# Shaping an antibody interface on a C-type lysozyme inhibitor domain

A site that places carboxylates beside exposed hydrophobic side chains poses a double problem: a binder must cover the nonpolar surface while compensating any charge it takes out of water. The target here, a C-type lysozyme inhibitor domain-containing protein from Pseudomonadota, presents such a site to an antibody Fv. All structures and binding effects described are computed, and none is measured.

Target sequence: MKYWILGLSLMVMACSHSVDVKDQASYKCGDQIIRVTVLNDNSMIVRANGIDHVLTKVASPAGEKYEDAVSQVSFTKQDGEFYLGMQGRNYPLCLKIK

Starting Fv: VH: EVQLEQSGAELMKPGASVKISCKATGYNFMDYPMEWIKQRPGHSLEWIGEIAPAYGETYYNEKVKGKVTFTADASSNTAYMQLSSLTSEDSAVYYCARSFMGRVYWGQGTTLTVSS VL: DIELTQSPATLSVTPGDSVSLSCRASQSVGSSLHWYQQKSHESPRLLIKYAKELESGIPSRFSGSGSGTDFTLSINSVETEDFGVYFCQQREGKPKTFGGGTKLDIK

The two are predicted to dock like this:
């Protein structure tokens, strides 16, 4: 007998957004659509495939790079361009969408 | 190794059209914009625009709007620039270029001469 | 468009001299300013990226400084292979404009 416990936590994502929501944008990176919420100079949330990833700024000689090493998600700003990495895959140049 | 190989030199008459190619190897062609740069003899470099191959999205410097058209072919990993209604002002070396992690890769250049 | 003004237009020097080349932007480009060397009949060669970072394989006598609007390329003890034209490029905004160049000549 197998039990599936669907613990759906529709926890209040809106609360975290109300404090620092001014710097929020969506991007198309090839076939991947993401939503990026900048929290401060050193952290952001990247929402991809319904999952929120908290990315922390890391040292980068070229532009600004944010990553969550555990989930292997990265978001890089370089020369005014944006690039997404997920699970070791590099995605095409991200285009900002509204 | 990233390499951009451009088509050969072109000698054209005024009013004609020409298509210059830039074949990319050594990286995923669809991931990065391909940029085009013009240099007239004795002049500085002029950034004329780019194409994002994954989307077919283009940006043209206003100075070349209506003169150039960028295309990209994913199956051959080749970007193209077409110049129309050629004049002597179009005589230049044209480069394709692509940046990656702060490093820029240049094609060898294509010399276009427009002469009556 | 962001304009880049390079000065001087020409520098005549003797090998062993130290020189500085200026690039000024019409508005802030942050650190998105890059330096190239071009010799006759060649594609440009990247020297300095992001204002200050030396490209791999470039001699350490080259250095860059500045941010925002005022940028400098320095060559400590110029060598004969350094003669050519030097360009700055900004990549903060489109069009990704170049400066007019500085020609480095042997005296």
């Amino acid at each position: 007998m197998k039990y599936w416990i669907l613990g759906l936590s529709l926890m209040v994502m809106a609360c975290s957004h109300s404090v620092d929501v001014k710097d929020q944008a969506s991007y198309k990176c090839g076939d991947q659509i993401i939503r990026v919420t900048v929290l401060n100079d050193n952290s952001m949330i990247v929402r991809a495939n319904g999952i929120d990833h908290v990315l922390t700024k890391v040292a980068s000689p070229a532009g600004e790079k944010y990553e969550d090493a555990v989930s292997q998600v990265s978001f890089t700003k370089q020369d005014g361009e944006f690039y997404l990495g997920m699970q070791g895959r590099n995605y095409p140049l991200c285009l900002k969408i509204k | 190794e990233v390499q951009l190989e451009q088509s050969g030199a072109e000698l054209m008459k005024p009013g004609a059209s020409v298509k210059i190619s830039c074949k990319a190897t050594g990286y995923n062609f669809m991931d990065y914009p391909m940029e085009w740069i013009k240099q007239r003899p004795g002049h500085s470099l002029e950034w004329i625009g780019e194409i994002a191959p994954a989307y077919g999205e283009t940006y043209y410097n206003e100075k070349v709007k209506g003169k150039v058209t960028f295309t990209a072919d994913a199956s051959s990993n080749t970007a193209y620039m077409q110049l129309s209604s050629l004049t002597s002002e179009d005589s230049a070396v044209y480069y394709c270029a692509r940046s990656f992690m702060g490093r820029v890769y240049w094609g060898q250049g294509t010399t276009l001469t427009v002469s009556s | 468009d962001i304009e880049l003004t390079q000065s001087p237009a020409t520098l005549s020097v003797t090998p062993g001299d130290s020189v500085s080349l200026s690039c000024r932007a019409s508005q802030s480009v942050g650190s998105s300013l890059h330096w190239y060397q071009q010799k006759s009949h060649e594609s440009p060669r990247l020297l300095i990226k992001y204002a200050k970072e030396l490209e791999s394989g470039i001699p350490s006598r080259f250095s860059g400084s500045g941010s925002g609007t005022d940028f400098t390329l320095s060559i400590n003890s110029v060598e004969t292979e350094d003669f050519g034209v030097y360009f700055c490029q900004q990549r903060e905004g489109k069009p990704k404009t170049f400066g007019g160049g500085t020609k480095l000549d042997i005296k």

Binder residues carry H: or L: for the heavy or light chain and are numbered sequentially along each; target residues have no prefix. Each design is compared with the baseline, the best design so far.

Initially, the heavy chain covers Y83, P92, L93 and L95, while the light chain meets P61, A62, Q78 and the acidic pair D79 and E81.

## CDR-H1, CDR-H2 and the surface around L93

Introducing H:Y32E, H:P33N and H:G102N lowers predicted affinity. The glutamate loses the tyrosine's packing on Y83, H:N33 only grazes L93, and position 102 stays marginal. H:D31 gains a salt bridge to R89 but loses its backbone hydrogen bond to L93. Reduced nonpolar contact plausibly contributes to the decline.

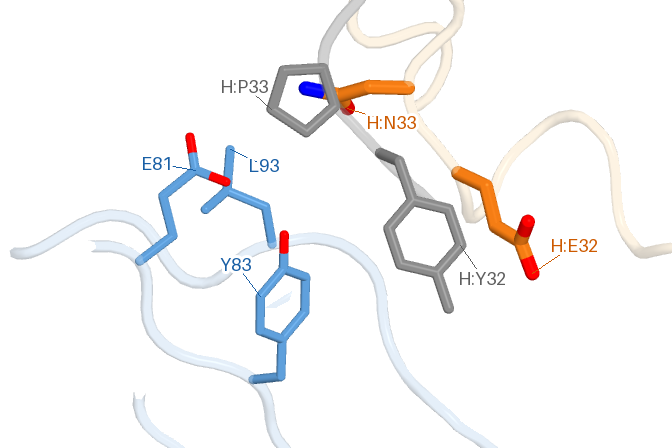
H:P33N and H:Y32E near E81, Y83 and L93, with old side chains gray, new ones orange and target residues blue. Each close-up shows one of several predicted models, with close polar atoms joined by dashes; only those that persist from model to model count as bonds in the text.

The variant with H:A54R, H:Y55V and L:Y50F is predicted to bind far worse and is dropped. It has no reliable modelled pose. In the baseline, H:A54 rests on P92, H:Y55 hydrogen-bonds to the backbone of K28, G30 and L93, and L:Y50 bonds to Q78 and D79. Crowding by arginine or the missing hydroxyls could be responsible.

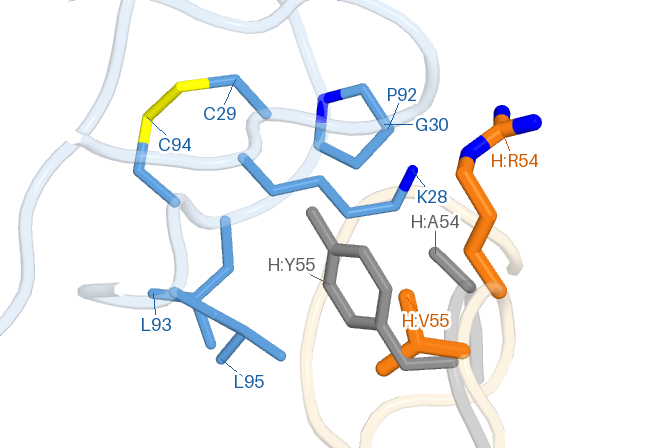
H:Y55V and H:A54R laid onto the earlier pose, near K28, G30, P92, L93 and L95.

With H:P33T and L:E53Y, the predicted hold on the target loosens greatly. The original residues lie against L93 and P61, respectively. The variant cannot be placed with confidence, so its contacts offer no explanation.

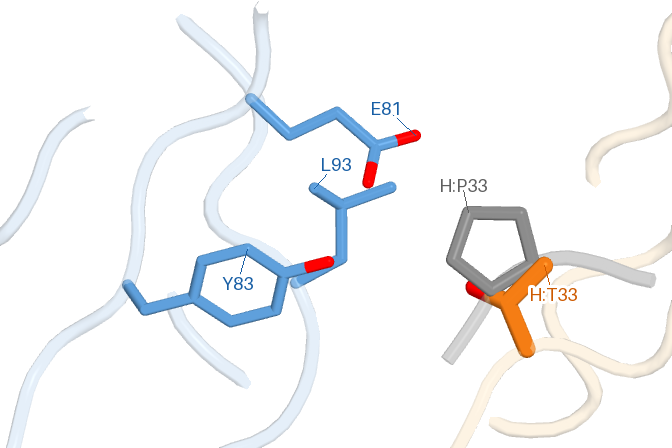
H:P33T near E81, Y83 and L93.

Swapped into the baseline, H:Y55D and L:R91D severely impair predicted binding. No dependable pose emerges. Replacing the arginine that pairs with D79 by an aspartate probably turns attraction into repulsion, while position 55 loses the ring that covers L93 and L95.

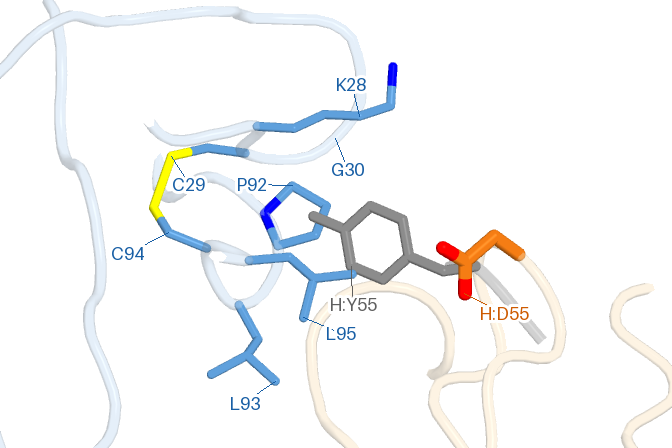
H:Y55D laid onto the earlier pose, near K28, G30, L93 and L95.

Introducing H:P33K and H:E57S raises predicted affinity, and both enter the baseline. Position 33 exchanges packing on L93 for a salt bridge with E81, while position 57 gives up only a glancing contact with L95. Nearby, H:Y32 moves from Y83 to N90, and H:D31 trades its backbone bond for a salt bridge with R89. Because E81 lies close to the binder's own H:E50, the lysine may ease repulsion between the acids, although its effect is not isolated.

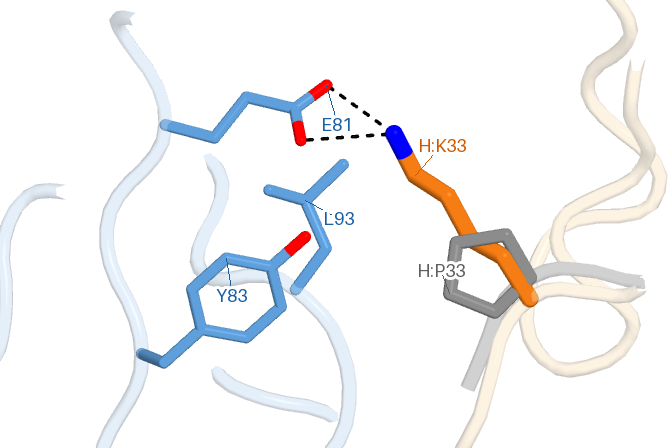
H:P33K near E81, Y83 and L93, with the old binder laid onto the new pose.

## CDR-H3 and the surroundings of Y83

The variant with H:Y55L, H:F100Y and H:M101F is predicted to bind better and becomes the baseline. The pose shifts: H:L55 gives up the tyrosine's hydrogen bonds and lies against L95 and I97. H:Y100 covers Y83, P92 and L93 and bonds to the backbone of Y91. H:F101 retains the methionine's contacts with T76, Q78 and Y83, adding a backbone hydrogen bond to Y83. H:Y32 moves onto P92 and L93, and the R89 bridge disappears. Fuller coverage of the hydrophobic surface seems to outweigh the polar contacts lost.

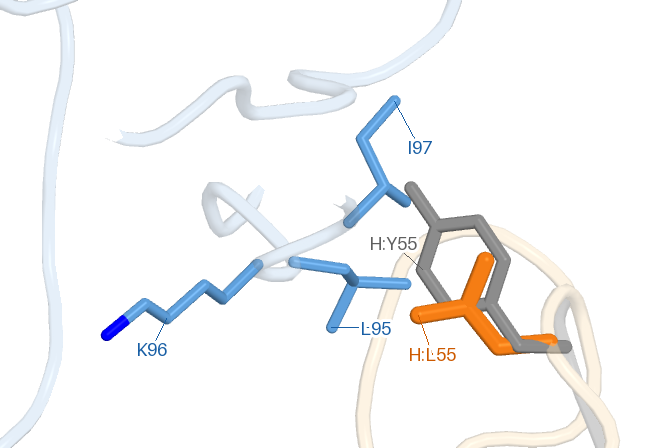
H:Y55L near L95, K96 and I97, with the old binder laid onto the new pose.

With H:Y32T, H:Y100N and L:Y50D, the modelled hold loosens sharply. The smaller heavy-chain residues largely withdraw from Y83, P92 and L93. L:D50 still bonds to Q78 but brings a negative charge beside D79, which loses its bond to L:H34. Lost packing and repulsion probably both matter.

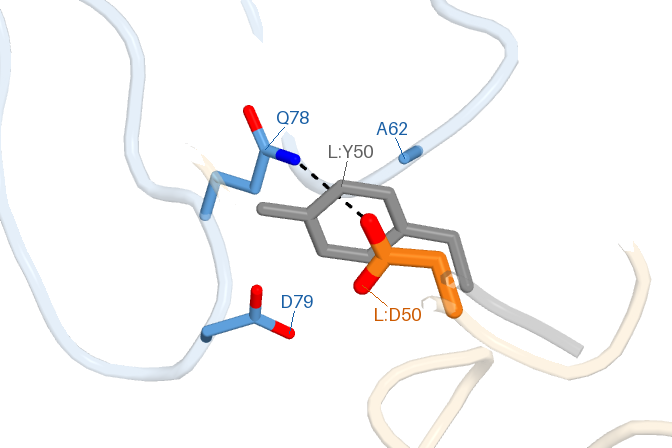
L:Y50D near A62, Q78 and D79.

Placed in the baseline, H:Y100W, H:F101R and L:R91V greatly impair predicted binding. The pose is uncertain, but the chemistry suggests causes: tryptophan lacks the tyrosine hydroxyl, arginine puts charge where phenylalanine packs, and valine cannot form a salt bridge with D79.

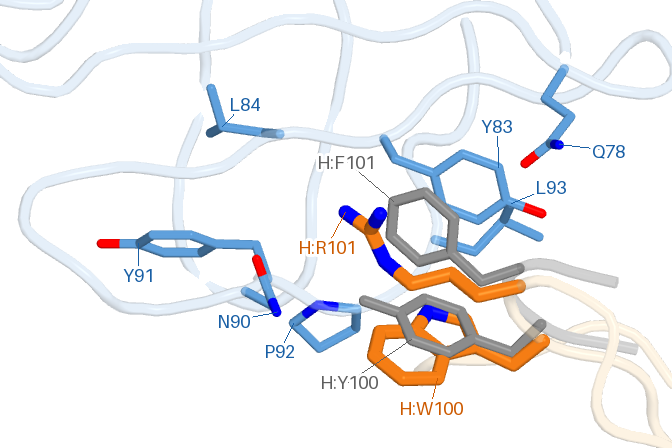
H:Y100W and H:F101R near Q78, Y83, Y91, P92 and L93.

## The light chain and the D79 loop

Introducing H:D31Y and L:S32R lowers predicted affinity steeply. No trustworthy arrangement of the complex results. H:D31 ordinarily touches P92 and L:S32 hydrogen-bonds to D79, so the larger replacements may not fit, even though arginine complements the target's charge.

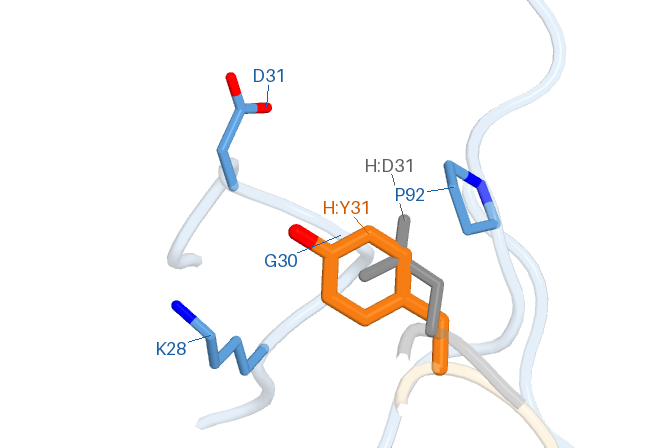
H:D31Y near target residues K28, G30, D31 and P92.

The variant with H:S99A, L:Y50T and L:K96R is predicted to bind better and is kept as the baseline. L:T50 stays against A62 and Q78 without the tyrosine's hydrogen bonds. L:R96 preserves the salt bridge to E81 and also reaches the backbone of D79, as its branched guanidinium allows, and L:K94 now pairs with E81 too. This network may explain the gain. Position 99 makes no lasting target contact before or after, though an indirect effect remains possible.

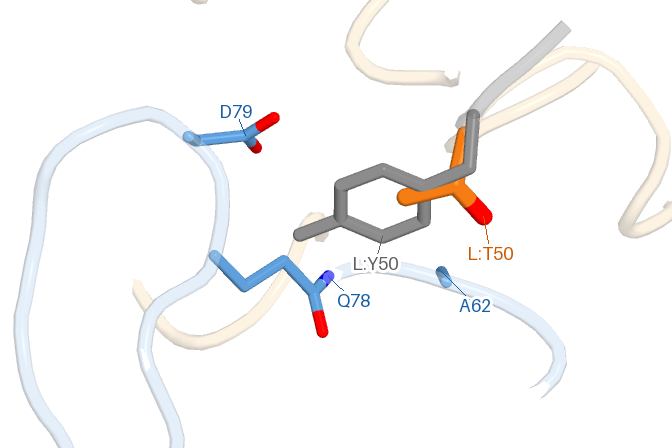
L:Y50T near A62, Q78 and D79.

With H:Y32L, L:H34K and L:R91H, the expected hold becomes far weaker. The model settles on no clear pose. A mostly neutral histidine is probably a poor substitute for the arginine at D79, and lysine may not reproduce the hydrogen bond of L:H34. The ring covering P92 and L93 from position 32 is also gone.

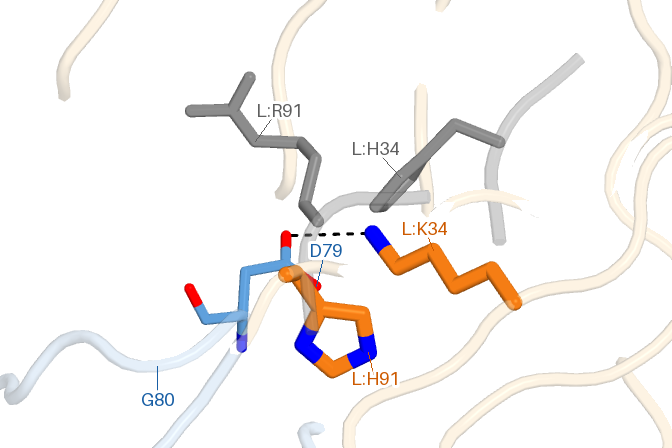
L:R91H and L:H34K near D79 and G80.

## The aromatic contacts and the polar rim

Swapped into the baseline, H:A52L, H:Y100V and L:E92S strongly impair computed binding. The new geometry is unresolved. Valine is unlikely to span Y83, P92 and L93 as tyrosine does, and leucine may crowd L95 where alanine fits. L:E92 has only a faint contact with G80 to lose.

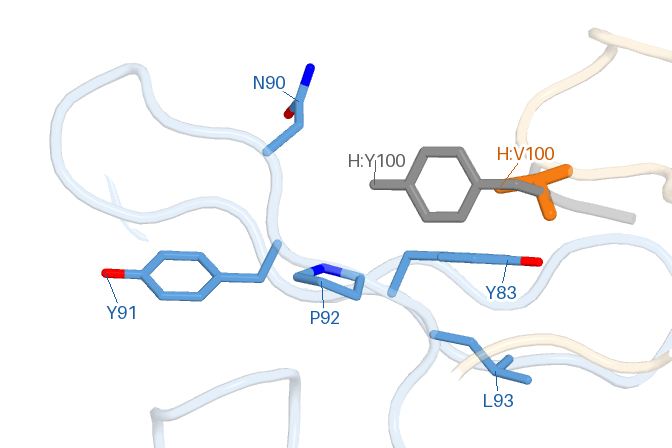
H:Y100V near Y83, Y91, P92 and L93.

Introducing H:Y32I, L:H34V and L:T50H greatly lowers predicted affinity. H:I32 and L:V34 both disengage from the target, and L:R91 loses its salt bridge to D79. L:H50 gains hydrogen bonds to Q78 and D79, but these apparently cannot offset the losses.

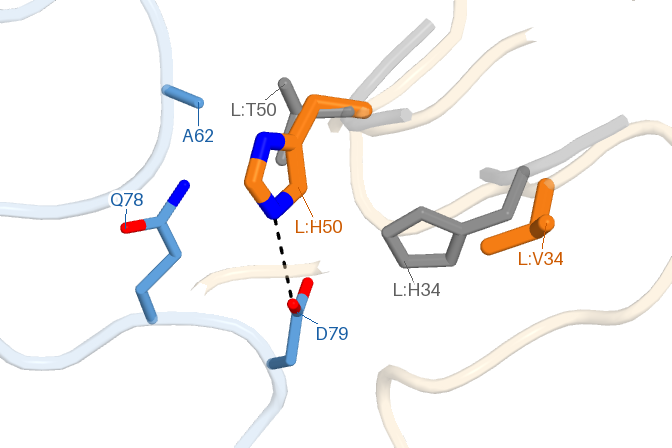
L:T50H and L:H34V near A62, Q78 and D79.

The variant with H:F101V, L:S31Y and L:R91P is predicted to bind far worse and is set aside. Valine keeps the packing and backbone bond at Y83 but no longer reaches T76 or Q78. Proline touches D79 without balancing its charge, and L:Y31 finds no stable partner. Both chains thus appear to lose useful contacts.

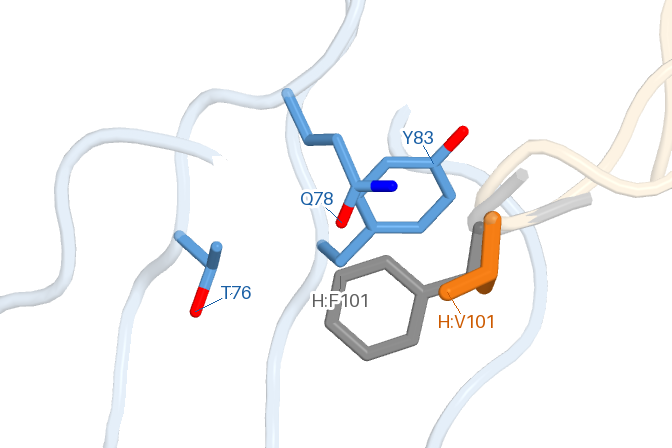
H:F101V near T76, Q78 and Y83.

With H:D31T, H:Y32W and L:S32W, the predicted hold weakens drastically. The complex cannot be modelled with any assurance. In the baseline, H:D31 and H:Y32 together cover P92 and L93, and L:S32 donates a hydrogen bond to D79. Tryptophan in place of that small serine may crowd the loop, although the heavy-chain mutations could also contribute.

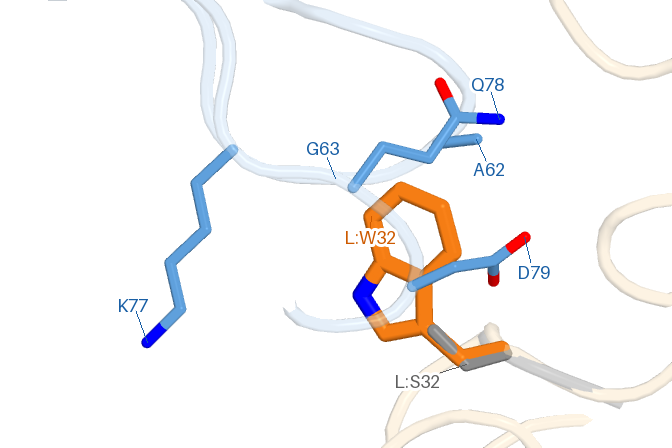
L:S32W laid onto the earlier pose, near A62, G63, K77, Q78 and D79.

Swapped into the baseline, H:F101V, L:S31D and L:T50I impair predicted binding. Valine again loses T76 and Q78, whereas L:D31 gains a bond to the backbone of G63 and L:I50 packs much as threonine does. The decline is milder than in the earlier H:F101V design, perhaps because L:R91 remains, although the other mutations also differ.

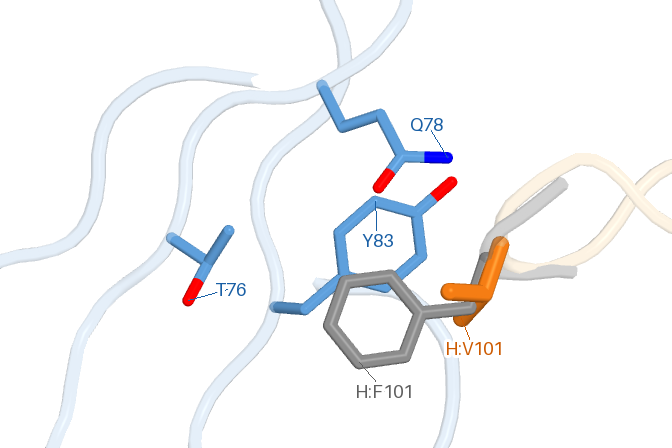
H:F101V beside T76, Q78 and Y83.

## The interface as a whole

The best design carries H:P33K, H:Y55L, H:E57S, H:S99A, H:F100Y, H:M101F, L:Y50T and L:K96R. It is predicted to bind far better than the starting Fv, and its interface is modelled with confidence.

Final Fv: VH: EVQLEQSGAELMKPGASVKISCKATGYNFMDYKMEWIKQRPGHSLEWIGEIAPALGSTYYNEKVKGKVTFTADASSNTAYMQLSSLTSEDSAVYYCARAYFGRVYWGQGTTLTVSS VL: DIELTQSPATLSVTPGDSVSLSCRASQSVGSSLHWYQQKSHESPRLLIKTAKELESGIPSRFSGSGSGTDFTLSINSVETEDFGVYFCQQREGKPRTFGGGTKLDIK

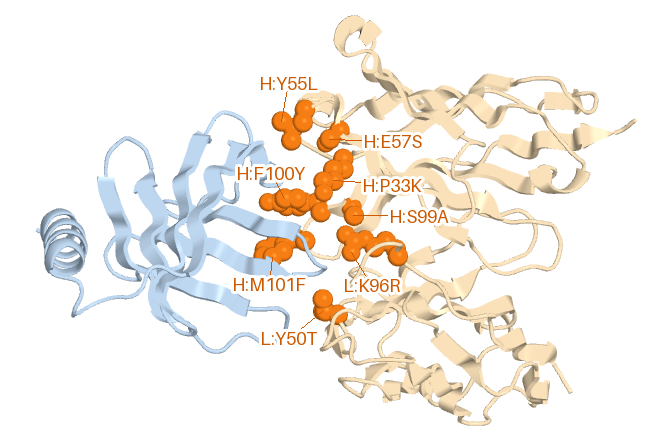
The final complex, with the target pale blue, the binder pale orange and the side chains that differ from the start as orange spheres.

Because the mutations come in groups, the preferences of single positions remain inferences. On the heavy chain, the predictions favor aromatic cover of Y83, P92 and L93 by H:Y32, H:Y100 and H:F101, the last also reaching T76 and Q78. The small H:A52 and aliphatic H:L55 extend this nonpolar contact to L95 and I97.

At the acidic pair, they favor positive charge and well-placed hydrogen-bond donors: L:R91, L:S32 and L:H34 at D79, and H:K33, L:K94 and L:R96 at E81. A compact L:T50 suffices against A62 and Q78. They argue against shrinking the three aromatic residues, removing the charge of L:R91, placing an acid beside D79, or putting a bulky side chain in place of L:S32.